The starting design is a 76-residue minibinder aimed at a nuclear transport factor 2 family protein from Paracoccaceae. It lays two helices across the target's sheet and pairs a short terminal strand with one of the target's strands.

Target sequence: MQYSEVIAQMKRRADCLLRGDLDNLVKEYVFPFPVDLLSTRLVVCNPEDGRAMLDLQRKSLIERGVTTLHPEVTAIDLPRTGRLRIWVDWHEMAPTQDAVRVSSAVYYCSVHGGQLKFEMINYVRLSMPEMQPQFAALALSA

Starting design: DEELVEAFIRLFKLFIWYLSLINDDNDEAEELVDLVDEMLEEDLSDEAIRRLFRLIMRRAFELLESPDDDDRIKFK

Computed backbone of the complex, before any changes:
Amino acid sequence: MQYSEVIAQMKRRADCLLRGDLDNLVKEYVFPFPVDLLSTRLVVCNPEDGRAMLDLQRKSLIERGVTTLHPEVTAIDLPRTGRLRIWVDWHEMAPTQDAVRVSSAVYYCSVHGGQLKFEMINYVRLSMPEMQPQFAALALSA
Amino acid sequence: DEELVEAFIRLFKLFIWYLSLINDDNDEAEELVDLVDEMLEEDLSDEAIRRLFRLIMRRAFELLESPDDDDRIKFK
Repeated sequence: MQYSEVIAQMKRRADCLLRGDLDNLVKEYVFPFPVDLLSTRLVVCNPEDGRAMLDLQRKSLIERGVTTLHPEVTAIDLPRTGRLRIWVDWHEMAPTQDAVRVSSAVYYCSVHGGQLKFEMINYVRLSMPEMQPQFAALALSA
Repeated sequence: DEELVEAFIRLFKLFIWYLSLINDDNDEAEELVDLVDEMLEEDLSDEAIRRLFRLIMRRAFELLESPDDDDRIKFK
């Protein structure tokens, strides 16, 4: 997959998240889905739990007044046998805040039909680390 | 529980696959395979299996975050 296609998919995911189109987001995950949230490691076992986790993330963004979620793809591993890693900084932009909060994640992806499918996520930086217990309640923690 | 063990094996194979893509010579990944094989031969409770999976997953993510990565294309 080309860089421009990666960026386009991540931008579409940001829009889907903020408007609550969670079913289309969940289709792009492969389950069971491991997530490293720095202090907690989780496995999201099924699409229903994945949807709940995305909805929790969405509600947190809305509660903080975030109106734009901008993905910056900072690095990509070279594609090998249909799999790659993508480094993304998520910039959370809220009109009421002077500083932009950032989450940084590494996505482990496979490519199917010109689209990324996300197989694992490793968060390197969390914009809202206090939300980790709520996410852990929705998934098998490690 | 067979369903729990099957999910663990699938996730473990996924970790090993990604480790092989990042690092061709991965003695630590081979050690993880041996450890999993030994644990699967034991009659473990569901709680023990979950605890072991948590430990293995922690170690696997640590190995995936290796700083030596010459294949990364950076966009700064």

On the binder's first helix, Leu11, Leu14, Phe15 and Tyr18 cover a largely nonpolar target surface that includes Pro32, Pro34, Val43, Tyr108 and Met120. The third helix sets Met57 and Phe61 alongside, near target Arg41 and Asp36. At the far end, binder Ile73 and Phe75 form backbone hydrogen bonds with target Ile76 and Thr74.

All structures here, and all verdicts on whether binding rises, falls or holds, come from computation rather than measurement. Each design makes its swaps in the template, meaning the best binder up to that point.

## Design 1

With the starting design as the baseline, swapping arginine 54 to glutamine, arginine 58 to lysine and glutamate 65 to glutamine greatly raises predicted affinity. Binder position 54 leaves target Ala142 to pack on target Arg41 and hydrogen bond to its backbone. Gln65 gives up a hydrogen bond to target Asn122 but no longer holds a negative charge near target Asp36. Lys58 still puts a positive charge beside Arg41. The new backbone bond and reduced repulsion plausibly help, though their effects cannot be separated. All three swaps enter the template.

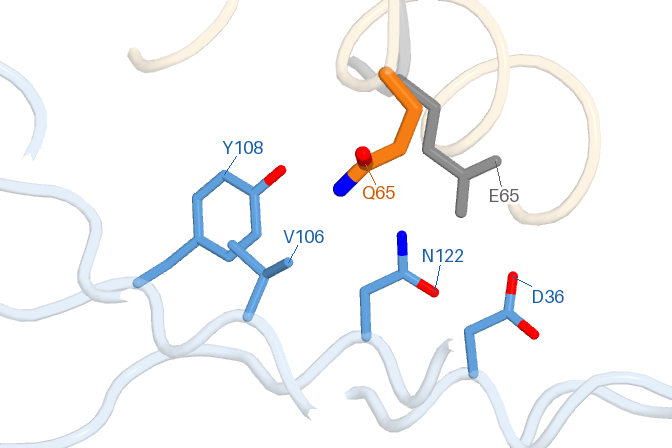
Glutamate 65 to glutamine near target Asp36, Tyr108 and Asn122, with the old side chain gray, the new one orange and target residues blue. Each close-up shows one of several predicted models, with close polar atoms joined by dashes; the text counts only contacts that most of the models share.

## Design 2

Following swaps of methionine 57 to valine, lysine 58 to glutamine and phenylalanine 75 to tyrosine, the target is expected to be bound far worse than by the template. Methionine rests on target Arg41 and Val43, which the shorter valine hardly reaches, and binder Gln54 loses its hold on Arg41 too. Gln58 removes a like-charge pairing, and Tyr75 keeps the phenylalanine's contacts, so lost packing at 57 is the likeliest cause.

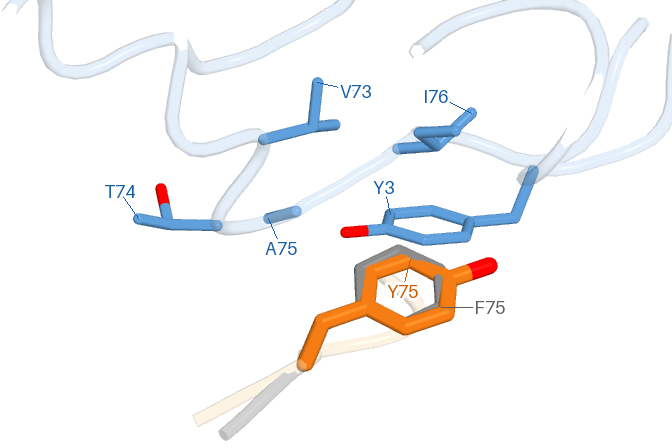
Phenylalanine 75 to tyrosine beside target Tyr3, Thr74, Ala75 and Ile76.

## Design 3

The variant with leucine 21 to valine, lysine 58 to serine and lysine 74 to asparagine shows much poorer predicted binding. It has no reliable placement on the target, so only the old contacts can be read. In the template, Leu21 lies against target Arg80 and Arg83, and Lys58 against target Arg41, while Lys74 only grazes the target strand. Shorter side chains may forfeit that packing.

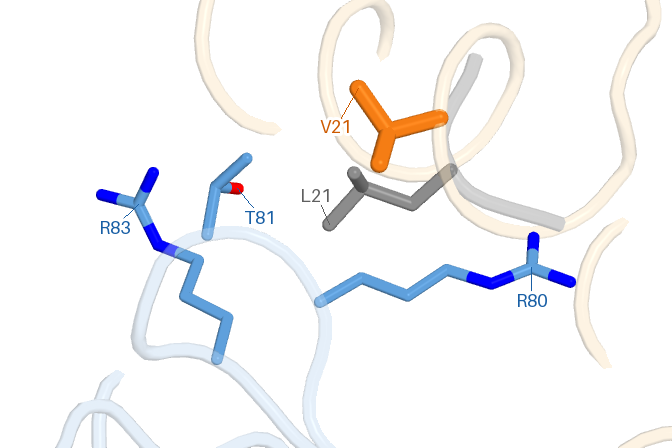
Leucine 21 to valine near target Arg80, Thr81 and Arg83.

## Design 4

Carrying arginine 10 to tryptophan, leucine 64 to methionine and aspartate 71 to glutamate, the binder forms a modelled interaction far weaker than the template's. Its position on the target is uncertain. Arg10 only brushes target Pro32, but Leu64 packs on target Tyr108 and Asp71 forms a salt bridge with target Arg80. A bulky new ring or altered reach at either contact could be responsible.

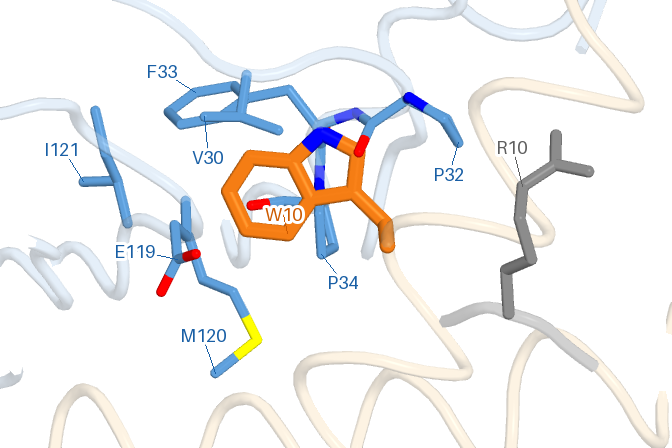
Arginine 10 to tryptophan near target Pro32, Pro34 and Met120, with the variant laid onto the earlier design's pose.

## Design 5

After swapping tyrosine 18 to phenylalanine, phenylalanine 61 to arginine and aspartate 71 to asparagine, predicted affinity is much lower. No dependable complex emerges. Tyr18 hydrogen bonds to target Glu119 and the backbone of target Cys109, and phenylalanine lacks the hydroxyl for such bonds. Arg61 replaces a ring seated on target Pro34 and Met120 with a positive charge near target Arg41. Asn71 cannot form the salt bridge to target Arg80. Any of these could be costly.

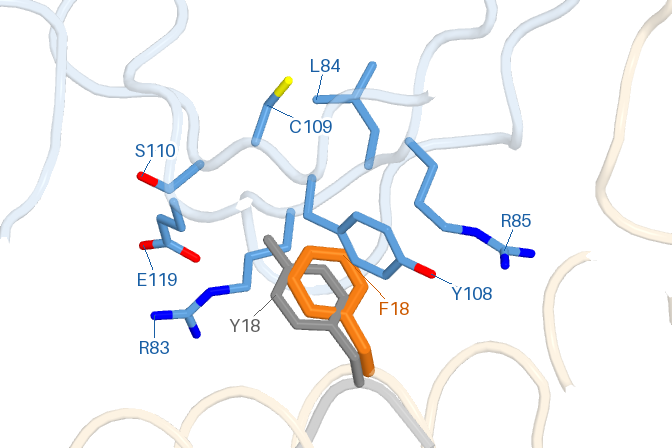
Tyrosine 18 to phenylalanine among target Arg83, Tyr108, Cys109 and Glu119.

## Design 6

Relative to the template, swapping leucine 14 to asparagine, leucine 21 to isoleucine and lysine 58 to leucine sharply lowers predicted affinity. The binder finds no clear pose. Leu14 packs on target Glu119 and Met120, where a small polar amide probably fits poorly. Ile21 changes the shape presented to target Arg80 and Arg83. Leu58 removes the positive charge beside target Arg41, but any benefit is hidden in this combination.

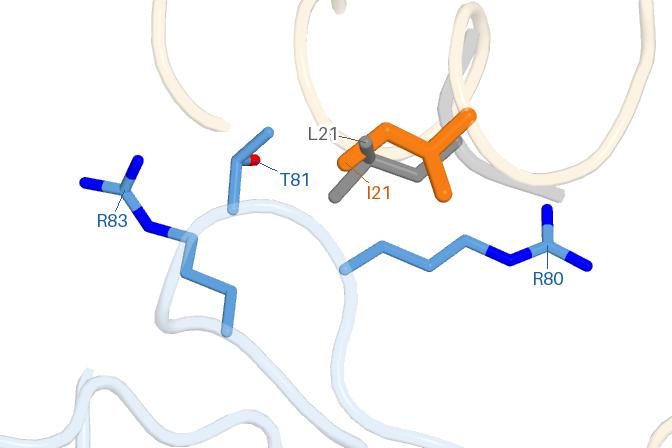
Leucine 21 to isoleucine near target Arg80, Thr81 and Arg83.

## Design 7

Following the single swap of methionine 57 to alanine, the target is predicted to be bound far worse than by the template. The model no longer places the binder with confidence. A methyl group is unlikely to fill the space methionine occupies against target Arg41 and Val43. This isolates position 57 and supports the reading of design 2: the patch appears to need a long nonpolar side chain.

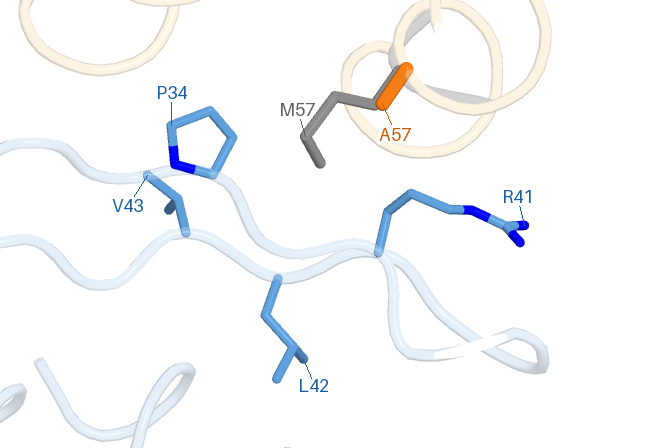
Methionine 57 to alanine over target Pro34, Arg41, Leu42 and Val43.

## Design 8

The arginine 72 to phenylalanine variant shows essentially unchanged predicted binding. In this binder loop, arginine packs on target Ala75 and Trp87, and the ring keeps only Trp87. Binder Gln65 and Pro67 also pick up contacts with Trp87, and Phe61 with target Tyr108, perhaps offsetting the loss. The template keeps its arginine.

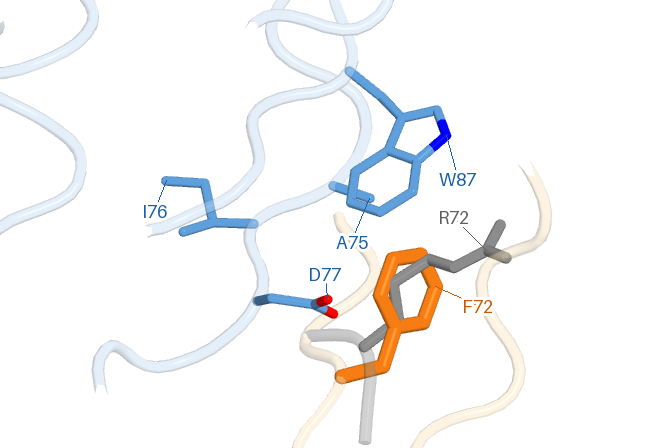
Arginine 72 to phenylalanine beside target Ala75, Asp77 and Trp87.

## Design 9

Carrying isoleucine 22 to valine, the binder forms a predicted interaction stronger than the template's. Both side chains pack on target Arg85, and binder Leu21 loses its contact with target Arg83, so the contacts do not explain the gain. Valine, one carbon smaller, may simply fit more easily. It joins the template.

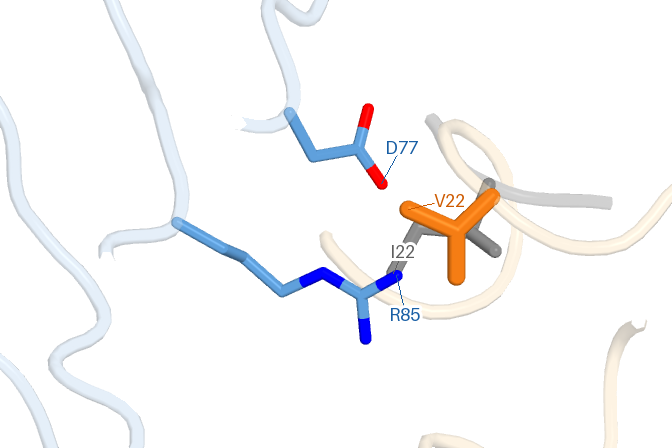
Isoleucine 22 to valine near target Asp77 and Arg85.

## Design 10

After swapping arginine 10 to tyrosine, tyrosine 18 to methionine and isoleucine 73 to leucine, computed affinity is much lower. No trustworthy pose remains. Methionine offers neither Tyr18's ring against target Arg83, Tyr108 and Met120 nor its hydroxyl, making it a natural suspect. However, Tyr10 adds bulk near target Pro32, and leucine favors strands less than isoleucine does, which could loosen the pairing with target Ile76.

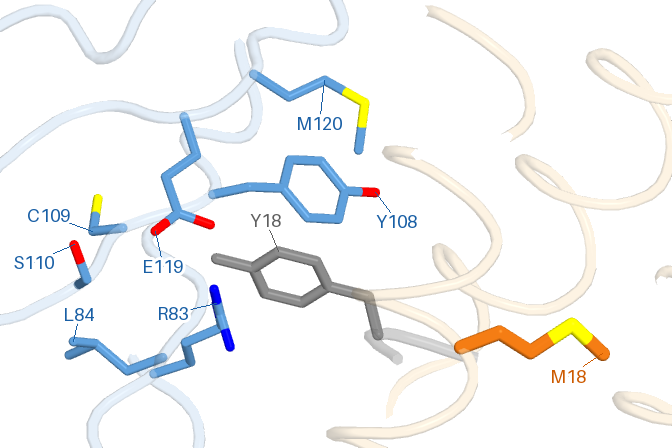
Tyrosine 18 to methionine among target Arg83, Tyr108, Cys109, Glu119 and Met120.

## Design 11

Taking the template as the baseline, arginine 72 to tyrosine leaves predicted affinity about level. The swap removes a positive charge near target Arg85 but gives up packing on target Trp87, and the tyrosine only skims target Ile76, Asp77 and Leu78. A few new contacts appear elsewhere, including binder Tyr18 on Arg85. As in design 8, position 72 seems tolerant, and arginine stays.

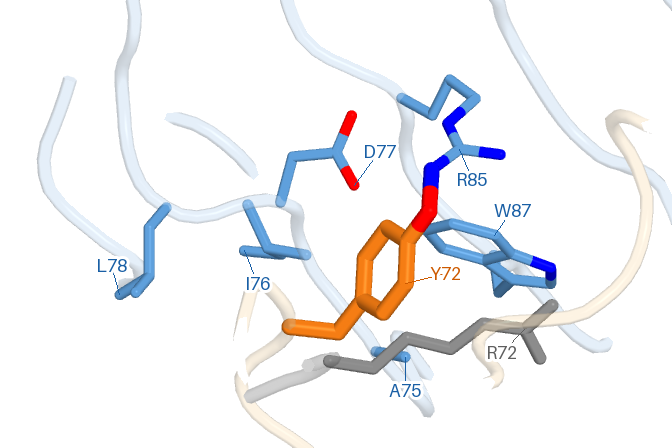
Arginine 72 to tyrosine near target Ile76, Asp77, Leu78, Arg85 and Trp87.

## Design 12

Following swaps of phenylalanine 15 to alanine, glutamine 65 to aspartate and phenylalanine 75 to serine, the target is expected to be bound much worse than by the template. The binding arrangement is unresolved. Two rings disappear together, one from target Pro34 and Met120, the other from target Tyr3 and the paired strand. Asp65 also returns a negative charge to the neighborhood of target Asp36. All three are plausible liabilities.

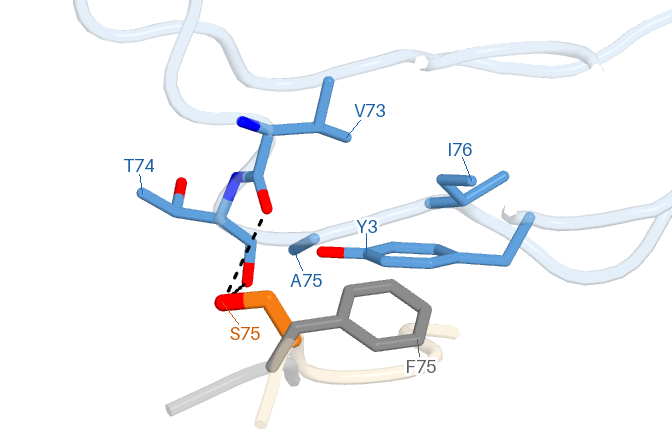
Phenylalanine 75 to serine beside target Tyr3, Thr74, Ala75 and Ile76.

## Design 13

The variant with tryptophan 17 to tyrosine, aspartate 69 to valine and lysine 74 to methionine shows better predicted binding. Tyr17 keeps the packing on target Arg83 and adds a hydrogen bond to target Thr81. Met74 settles onto target Ala75, which lysine hardly met, while position 69 has no lasting contact before or after. Binder Gln65 now hydrogen bonds to target Tyr108, and Leu21 regains Arg83. The gain belongs to the set, and all three swaps enter the template.

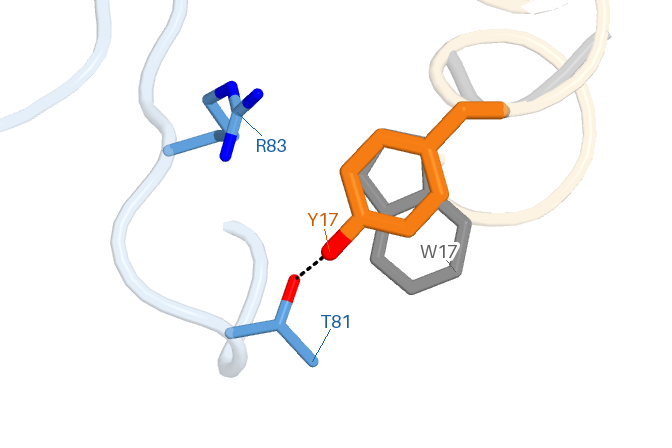
Tryptophan 17 to tyrosine beside target Thr81 and Arg83.

## Design 14

Carrying leucine 21 to glutamate, arginine 72 to tyrosine and lysine 76 to histidine, the binder forms a modelled interaction much weaker than the template's. Leucine packs on target Pro79, Thr81 and Arg83, whereas glutamate meets only target Leu78 and forms no salt bridge. Tyr72 keeps target Asp77 but loses Ala75 and Trp87, and the contacts gained by binder Gln65 and Met74 vanish. Position 76 stays clear of the target and Tyr72 is neutral alone in design 11, so suspicion falls on Glu21.

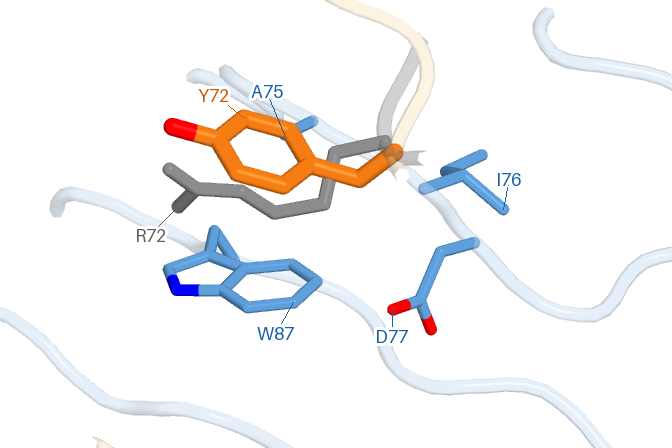
Arginine 72 to tyrosine near target Ala75, Asp77 and Trp87.

## Design 15

After swapping tyrosine 18 to tryptophan, valine 22 to isoleucine and glutamine 54 to alanine, predicted affinity is lower. Trp18 touches more of the target and keeps the hydrogen bond to Glu119, but loses the one to the Cys109 backbone. Ala54 trades the hydrogen bond and packing at target Arg41 for contact with target Ala142. Ile22 still meets target Arg85 but reverses design 9's favorable swap. Broader packing apparently does not repay these losses.

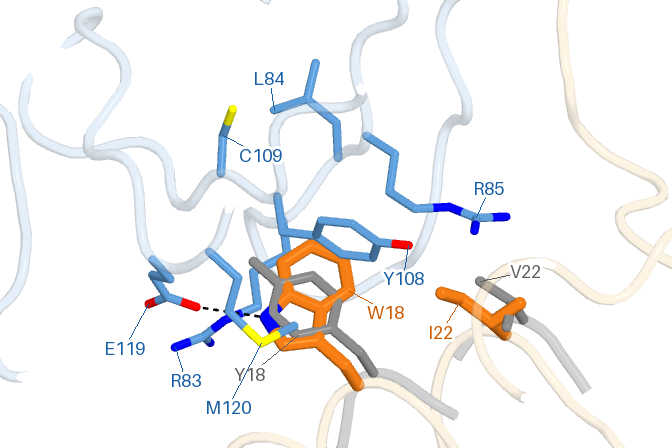
Tyrosine 18 to tryptophan and valine 22 to isoleucine near target Arg83, Arg85, Tyr108, Cys109 and Glu119.

## Design 16

Against the template, swapping valine 22 to isoleucine, glutamine 65 to arginine and aspartate 71 to serine lowers predicted affinity. Arg65 gains a salt bridge with target Asp36 but drops glutamine's hydrogen bond to target Tyr108, and Ser71 hydrogen bonds to target Asp77. Meanwhile Ile22 scarcely meets target Arg85, and binder Leu21 and Arg72 lose some packing. The return to isoleucine may account for the decline, so the salt bridge's own value remains open.

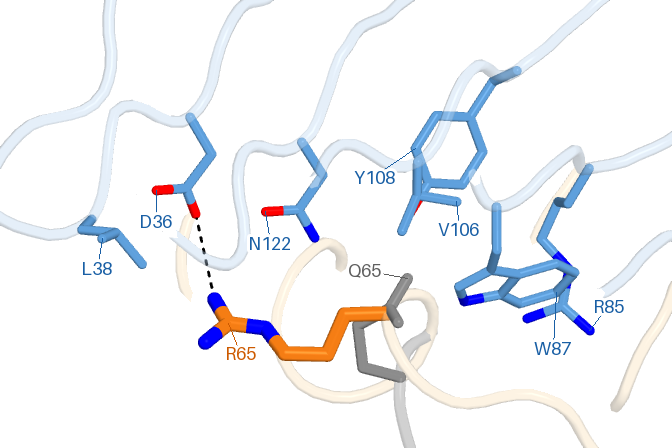
Glutamine 65 to arginine among target Asp36, Trp87, Tyr108 and Asn122.

## What the predictions favor

The best binder overall is design 13, which also carries the swaps of designs 1 and 9. It has a confidently modelled interface and is predicted to bind far better than the start.

Final design: DEELVEAFIRLFKLFIYYLSLVNDDNDEAEELVDLVDEMLEEDLSDEAIRRLFQLIMKRAFELLQSPDVDDRIMFK

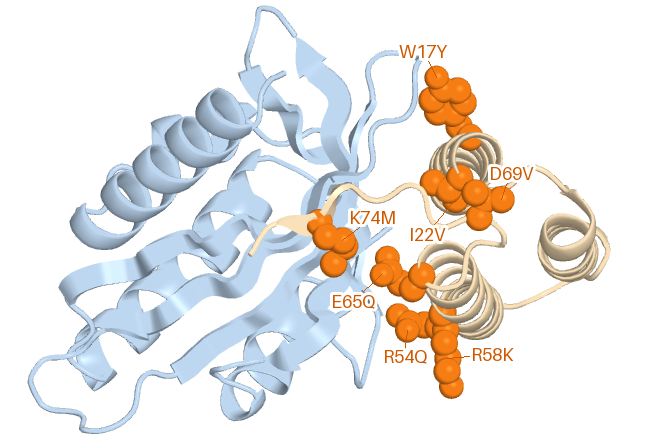
The whole final complex, with the target pale blue, the binder pale orange and side chains that differ from the start as orange spheres.

The predictions favor a nonpolar core of binder Leu11, Leu14, Phe15, Met57 and Phe61 over target Pro34, Val43 and Met120, with the clearest evidence for a long side chain at 57. Binder Tyr18 supplies both a ring and hydrogen bonds to the target. At the strand end, backbone pairing comes with nonpolar packing from binder Ile73, Met74 and Phe75.

Around that core, the favored binder has uncharged hydrogen-bonding residues, Tyr17, Gln54 and Gln65, facing target Thr81, Arg41 and Tyr108, though each arrives in a group of swaps. Leucine at 21 and the compact valine at 22 appear to suit the target's nearby arginines, while position 72 accepts arginine or a ring. The predictions argue against shrinking core side chains or making them polar and, more tentatively, against replacing Tyr18 or Leu21 or placing an acid near target Asp36.